# Designing a Minibinder for a Bradyrhizobium ABC Transporter Substrate Binding Protein

The target is an ABC transporter substrate binding protein from an unclassified Bradyrhizobium.

Target sequence: MAKGSPNALLVINDATIIDMRERIASLALSHRIPVFSSIPEMTDVGGIVGYGTPRADLYRRSAYYVKRILDGAQPADLAVEQPTRIELSIDLKTAKALGITIPDTLLARADRVIE

Starting minibinder: SDPEDLAFLRTIRARIEANIEFYADLRRDGWSPPELPLAGPILSRLSSRAFSEIEAAGPEGMSDDEMRRIYRRHARRARRAADRARRRYRRANS

Computed backbone of the complex, before any changes:
């Protein structure tokens, strides 16, 4: 489990792992190896658990900030938004197919559960 | 082949474990959000060197403990470089 460093993981800073995520998940699944990740979107490609800041949130925040300035907002007047939302995503269907029991305490904390 | 695929996945798992430990240590040691991006490229470069070392040594015959030791060695190098980068950053912004 990626319990030890969810806010400090910034595993998104390992571009090599992120770039290879579909290959990693596909190979692991074909060999019945569960994949855990610091990228919540990993559960979209076959990972069992993803725990981190969604990449879409980073893009959405940037676009929002740019739009506000283009619409006339002064940079000094913009609220500084917290940049670090952490999402826990669990693919329960794939976990069950691999015979893996996800603890109820972890499921209770999940922001998204697939099936 | 299956042995090659499994060795690759074991190498990836070891890299992920080392990355998680590295960032957990930074957080425990008081690294702030603006400082964390300083460490990412450094860790990525040193972890890629560890991956290349494992590939050159033949990962199919390598134990998980040996893979872990290689990643930890490079992570310690990355930590020292990250600490130097943080000190430079703090001086420039004091």
């Amino acid at each position: 489990m990626a319990k030890g460093s969810p806010n400090a993981l910034l595993v998104i800073n390992d571009a090599t792992i992120i770039d290879m995520r579909e290959r990693i998940a596909s190979l692991a699944l074909s060999h019945r190896i569960p994949v855990f990740s610091s990228i919540p979107e990993m559960t979209d490609v076959g990972g069992i658990v993803g725990y981190g800041t969604p990449r879409a949130d980073l893009y959405r925040r940037s676009a929002y900030y740019v739009k506000r300035i283009l619409d006339g907002a002064q940079p000094a007047d913009l609220a500084v938004e917290q940049p670090t939302r952490i999402e826990l995503s669990i693919d329960l269907k794939t976990a069950k197919a691999l015979g893996i029991t996800i603890p109820d305490t972890l499921l209770a904390r999940a922001d998204r559960v697939i099936e | 082949s299956d042995p090659e695929d499994l060795a690759f996945l074991r190498t990836i798992r070891a890299r992920i474990e080392a990355n998680i430990e590295f960032y957990a240590d930074l957080r425990r040691d008081g690294w702030s959000p603006p400082e964390l991006p300083l460490a990412g490229p450094i860790l990525s470069r040193l972890s890629s060197r560890a991956f290349s070392e494992i590939e050159a040594a033949g990962p199919e015959g390598m134990s998980d403990d040996e893979m872990r030791r290689i990643y930890r060695r490079h992570a310690r190098r990355a930590r020292r470089a990250a600490d130097r980068a943080r000190r430079r950053y703090r001086r420039a912004n004091s």

All structures and binding outcomes here are predictions drawn from modeled interfaces, not measurements.

## 1. I12→Y

Here I12→Y, in the binder's first helix, lowers predicted binding. Neither the starting design nor the mutant can be placed reliably on the target, so contacts offer no explanation. The starting sequence remains the working design.

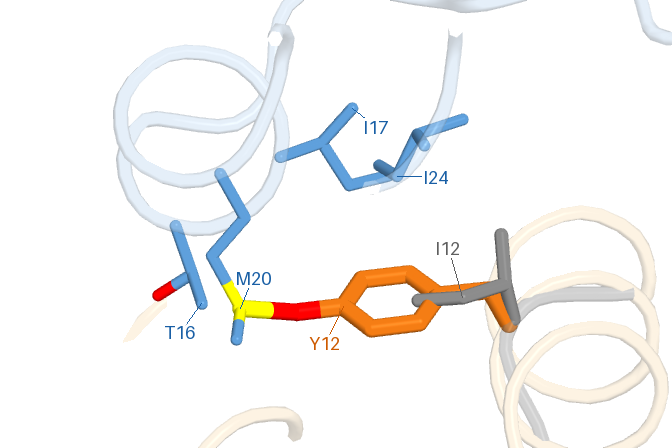
I12→Y near target T16, I17, M20 and I24, with the old binder overlaid on the new pose, the old side chain gray, the new one orange and target residues blue. Throughout, dashed lines are the polar contacts of just the one model drawn; some don't hold up in repeat predictions, and the text doesn't count them.

## 2. D5→L and S44→R

Under D5→L in helix 1 and S44→R in helix 2, the interface is expected to weaken. The binder's position is still uncertain, leaving the cause unknown, and both mutations are dropped.

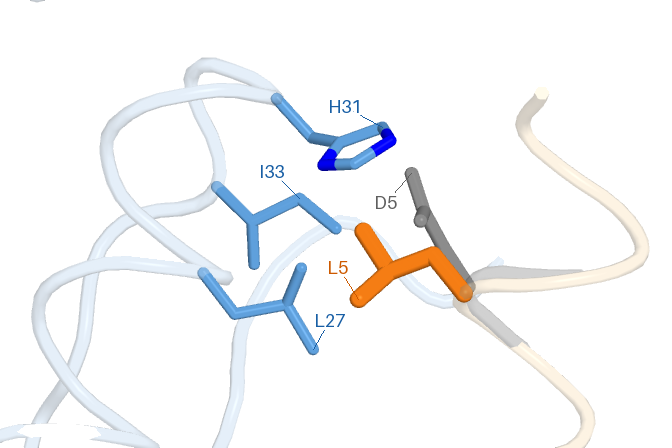
D5→L near target L27, H31 and I33, with the old binder overlaid on the new pose.

## 3. R13→Q and D64→E

In the R13→Q, D64→E mutant, predicted recognition of the target is better. The binder now adopts a credible pose, with Q13 in helix 1 against target P6 and L9, while E64 in helix 3 makes no lasting contact. A shorter, neutral side chain may suit that nonpolar patch better than arginine, although neither mutation is tested alone. This mutant becomes the working design.

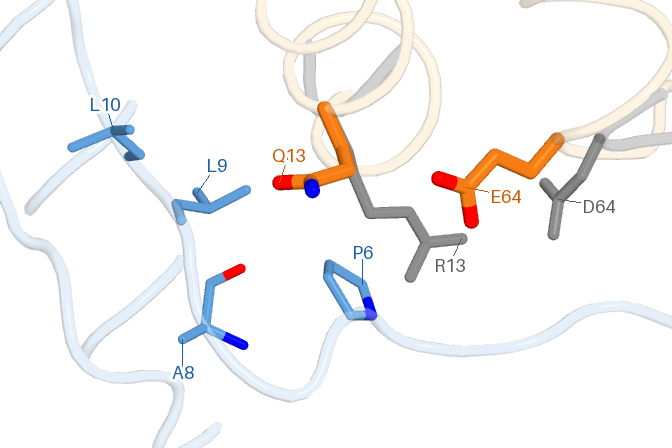
R13→Q and D64→E with target P6, A8, L9 and L10, the old binder overlaid on the new pose.

## 4. I16→T

Here I16→T in helix 1 raises predicted binding. Isoleucine lies against target L10 and I17; threonine keeps the L10 contact and adds a hydrogen bond to that residue's backbone. Binder I12 picks up target I17, while binder N19 loses a hydrogen bond to target D14. The gain plausibly comes from pairing an exposed backbone group while a neighbor takes over the nonpolar contact. T16 is kept.

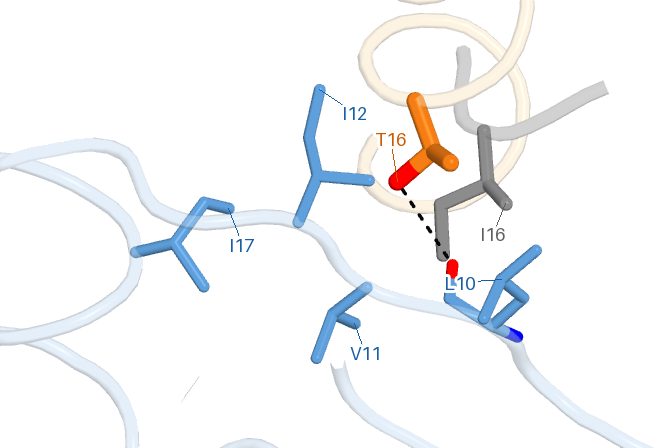
I16→T beside target L10, V11, I12 and I17.

## 5. L6→S and Q13→N

Under L6→S and Q13→N, both in helix 1, the modeled interface becomes weaker. Position 6 trades packing against target H31 for a hydrogen bond to target S5, and binder D2 also leaves H31. N13 retains target L9 and adds P6, while binder L9 and R10 reach target P6 and K3, respectively. Uncovering H31 may cost more than these additions repay. Neither mutation is retained.

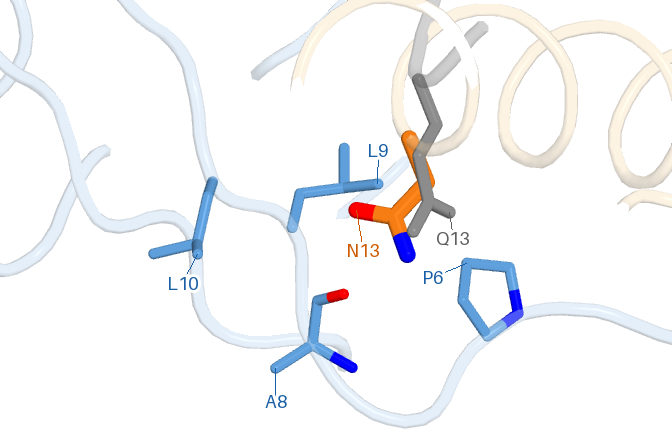
Q13→N beside target P6, A8, L9 and L10.

## 6. L6→F

In the L6→F mutant, predicted recognition is essentially intact. Both side chains rest on target H31, suggesting that either large nonpolar group serves. Contact with target I12 passes from binder N19 to T16. The working design keeps leucine.

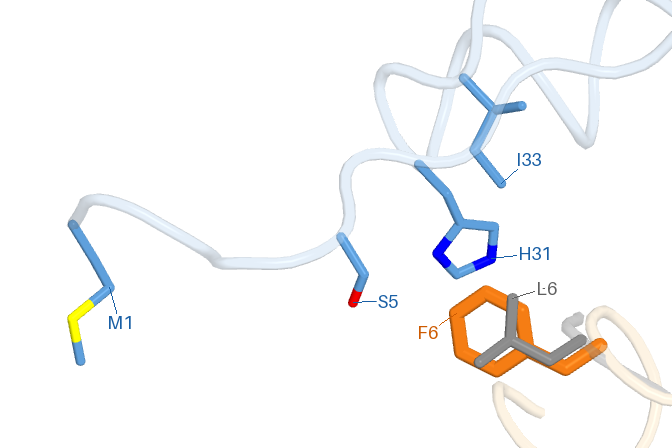
L6→F near target S5, H31 and I33.

## 7. D2→R

Here D2→R, at the start of helix 1, lowers computed binding. Aspartate sits against target H31, whereas arginine only grazes it, and binder N19 loses target I12. A short acidic side chain may be a better partner for histidine than a long cation. D2 stays.

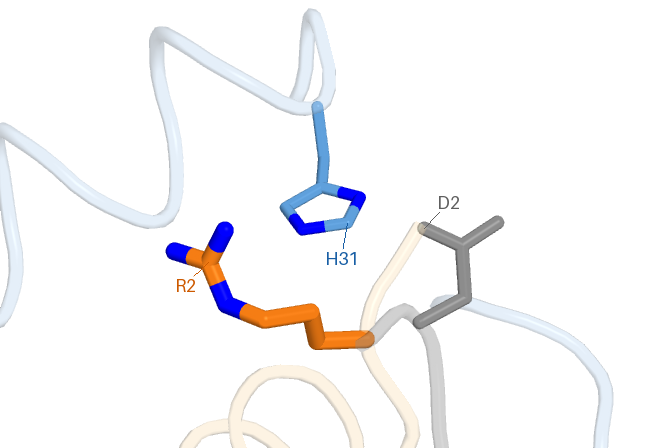
D2→R beside target H31.

## 8. P34→A

Under P34→A in helix 2, the predicted interface becomes neither appreciably stronger nor weaker. Proline merely brushes target A79 and alanine has no stable partner, so little seems to be at stake. The working design is unchanged.

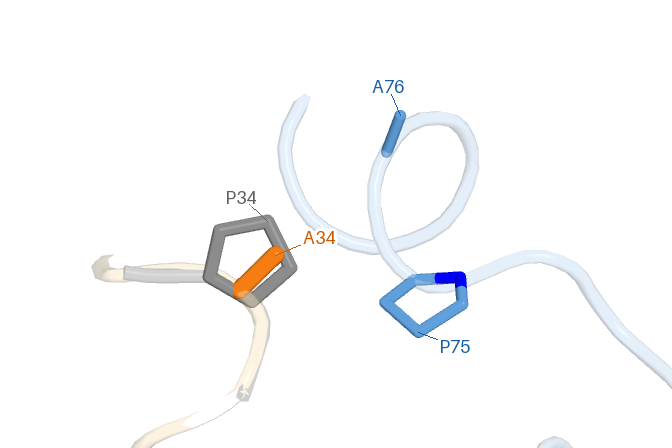
P34→A near target P75 and A76, with the old binder overlaid on the new pose.

## 9. D5→L and R10→M

In the D5→L, R10→M mutant, predicted recognition is far poorer, and the binder no longer has a reliable pose. Of these two helix 1 residues, D5 contacts target L27 and H31 and hydrogen bonds to the histidine, while R10 has no regular partner. Leucine cannot form that bond, which makes D5→L the likelier cause, though the effects are not separated. Both mutations are discarded.

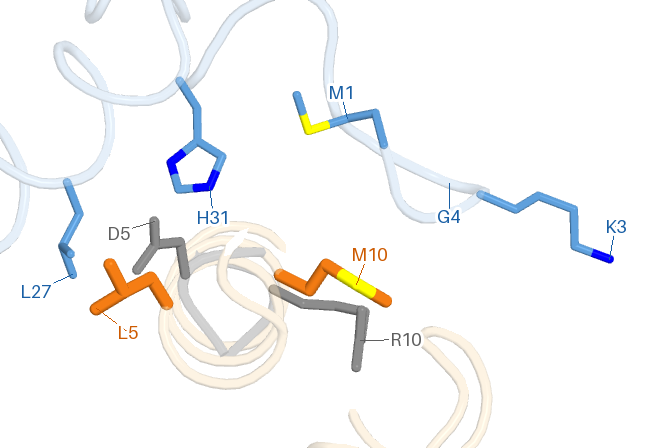
D5→L and R10→M with target K3, G4, L27 and H31.

## 10. L9→M

Here L9→M in helix 1 reduces predicted binding. Leucine nestles against target L27 and A28; methionine keeps A28 but shifts to H31 and I33. Binder L6 loses target H31 and binder N19 loses target I12, though binder R10, T16 and S44 gain contacts. The longer, unbranched side chain may intrude on its neighbor's place at H31. Leucine remains.

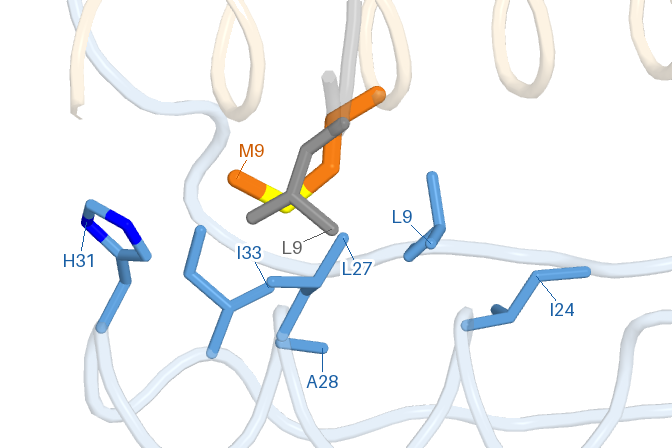
L9→M among target L27, A28, H31 and I33.

## 11. N93→D

Under N93→D in helix 3, the interface is expected to stay about as strong. Asparagine has no persistent contact and aspartate only skims target A76, so the added charge probably matters little here. The mutation is not carried forward.

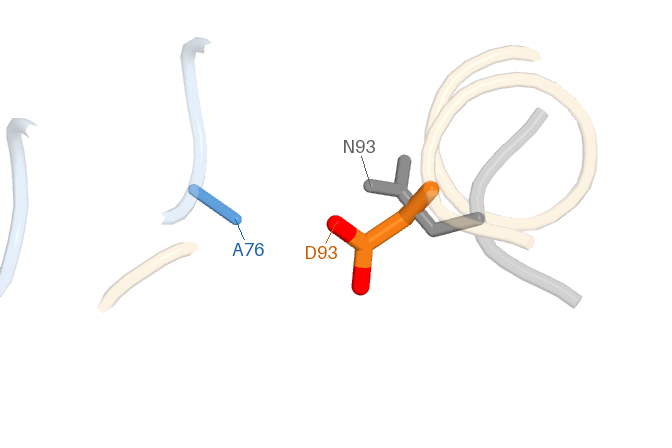
N93→D near target A76, with the old binder overlaid on the new pose.

## 12. Q13→M and E60→D

In the Q13→M, E60→D mutant, modeled recognition is poorer. Methionine keeps glutamine's contact with target L9 and adds L10, while binder position 60, in a loop, has no steady partner in either form. These contacts do not explain the decline, and the working design stands.

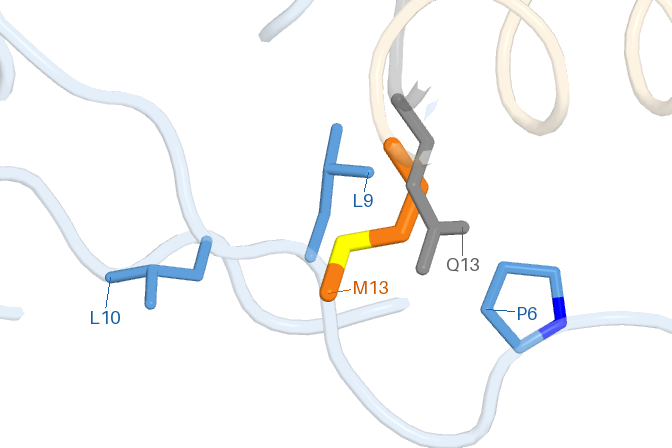
Q13→M beside target P6, L9 and L10.

## 13. N19→K and S44→N

Here N19→K in helix 1 and S44→N in helix 2 together raise predicted binding. Lysine preserves the contact with target I12 and adds a hydrogen bond to the backbone of target N13. N44 settles against target D14, where serine only grazes D14 through T16, and binder T16 gains target I12. Longer polar side chains seem to reach this loop more easily, and a positive charge should suit its aspartate. Both mutations enter the working design, their separate contributions unknown.

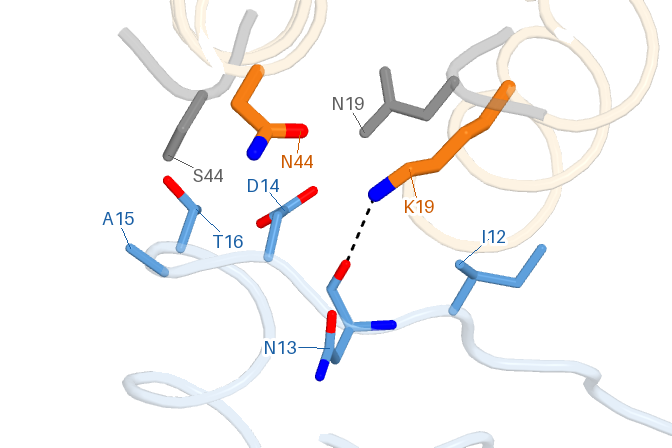
N19→K and S44→N along target I12, N13, D14, A15 and T16.

## 14. L6→F and R10→Y

Under L6→F and R10→Y, the computed interface becomes stronger. F6 covers target S5 as well as H31. Whereas arginine hardly reaches target G4, tyrosine hydrogen bonds to its backbone and lies against target P6, a common pairing of an aromatic ring with proline. Because L6→F alone is neutral in mutant 6, tyrosine probably supplies the gain, although the background differs. Both are kept.

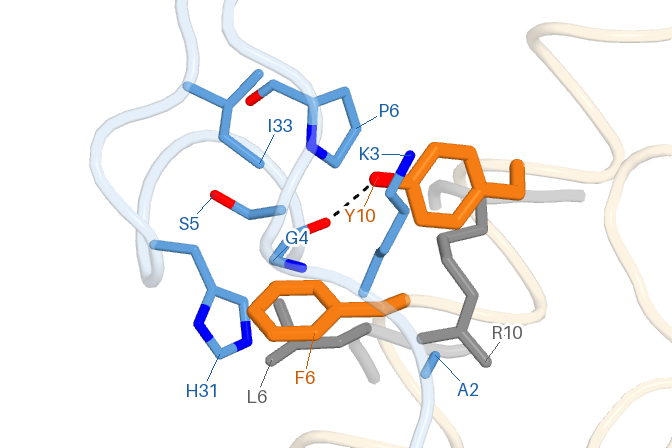
L6→F and R10→Y with target G4, S5, P6 and H31.

## 15. F6→L and F8→Y

In the F6→L, F8→Y mutant, predicted recognition is poorer. Both helix 1 positions keep their partners: target S5 and H31 for position 6, and target M20, R23, I24 and L27 for position 8. Binder K19 moves its hydrogen bond from the backbone of target N13 to that of I12. Such similar contacts leave the cause open, though a hydroxyl may be unwelcome on the largely nonpolar surface around position 8. Both phenylalanines stay.

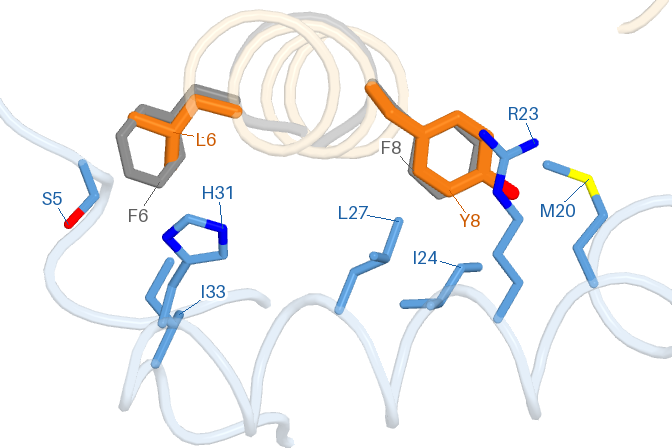
F6→L and F8→Y with target S5, M20, R23, I24, L27 and H31.

## 16. F8→W

Here F8→W lowers expected binding. Tryptophan meets the same target residues as phenylalanine, and binder F6, Y10 and M62 gain contacts at target P6 or K3, so no lost contact accounts for the result. Like tyrosine, tryptophan is larger than phenylalanine and carries a polar group, which may fit this surface less well. F8 is retained.

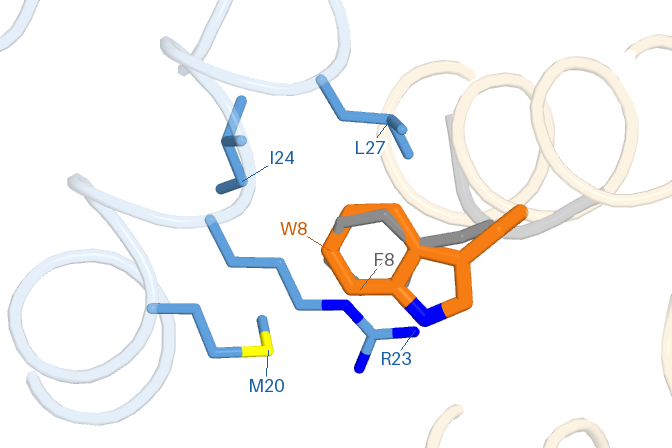
F8→W against target M20, R23, I24 and L27.

## 17. D5→G and Y10→K

Under D5→G and Y10→K, the interface is predicted to weaken. Glycine gives up the hydrogen bond to target H31 and most of the contact with L27 and H31, and it may also loosen the helix. Lysine still bonds to the backbone of target G4 but leans on G4 in place of P6. Either loss could matter, and neither mutation is adopted.

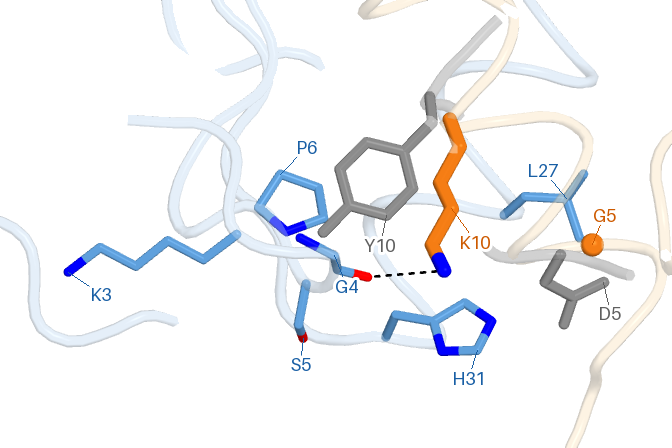
D5→G and Y10→K with target G4, P6, L27 and H31.

## The resulting design

The best design overall is mutant 14, which is predicted to bind far better than the start and has a confidently modeled interface. It carries L6→F, R10→Y, R13→Q, I16→T, N19→K, S44→N and D64→E.

Final sequence: SDPEDFAFLYTIQARTEAKIEFYADLRRDGWSPPELPLAGPILNRLSSRAFSEIEAAGPEGMSEDEMRRIYRRHARRARRAADRARRRYRRANS

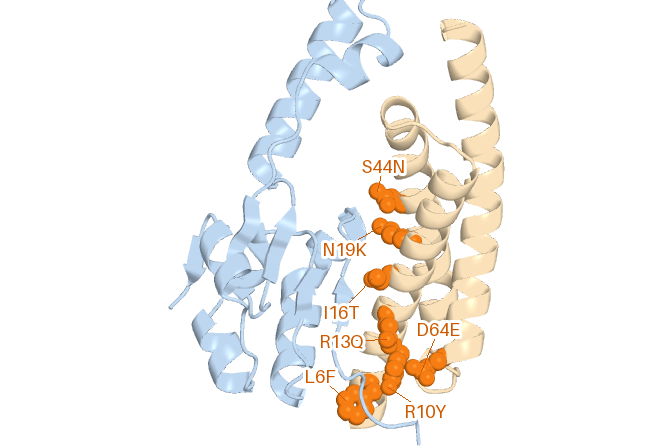
The final complex, with the target pale blue, the binder pale orange and side chains that differ from the start as orange spheres.

## What this target wants from a binder

The predictions favor an interface carried mainly by helix 1, with a nonpolar center. Binder F8 lies on target M20, R23, I24 and L27, binder L9 on target L27 and A28, and binder I12 on target L9, I17 and I24.

At one end, they favor surrounding target H31 with aspartates at binder positions 2 and 5 and a large nonpolar residue at 6, while tyrosine at 10 engages target G4 and P6. Toward the other end, they favor polar groups that reach the target backbone: threonine at 16 for target L10 and lysine at 19 for target N13. Binder R15 and K19 form salt bridges with target D14, and binder I20 covers target I12. Helix 2 adds N44 against target D14, S48 hydrogen bonded to target T16, and F51 on target M20. The roles of R15, I20, S48 and F51 rest on the final model alone.

The predictions disfavor tryptophan at binder position 8, methionine at 9 and arginine at 2. With less certainty, because the evidence comes from paired mutations, they also argue against removing D5 and against serine at 6, tyrosine at 8, lysine at 10, or asparagine or methionine at 13. Extra contacts alone do not ensure better predicted binding; the size and polarity of each side chain appear to matter more.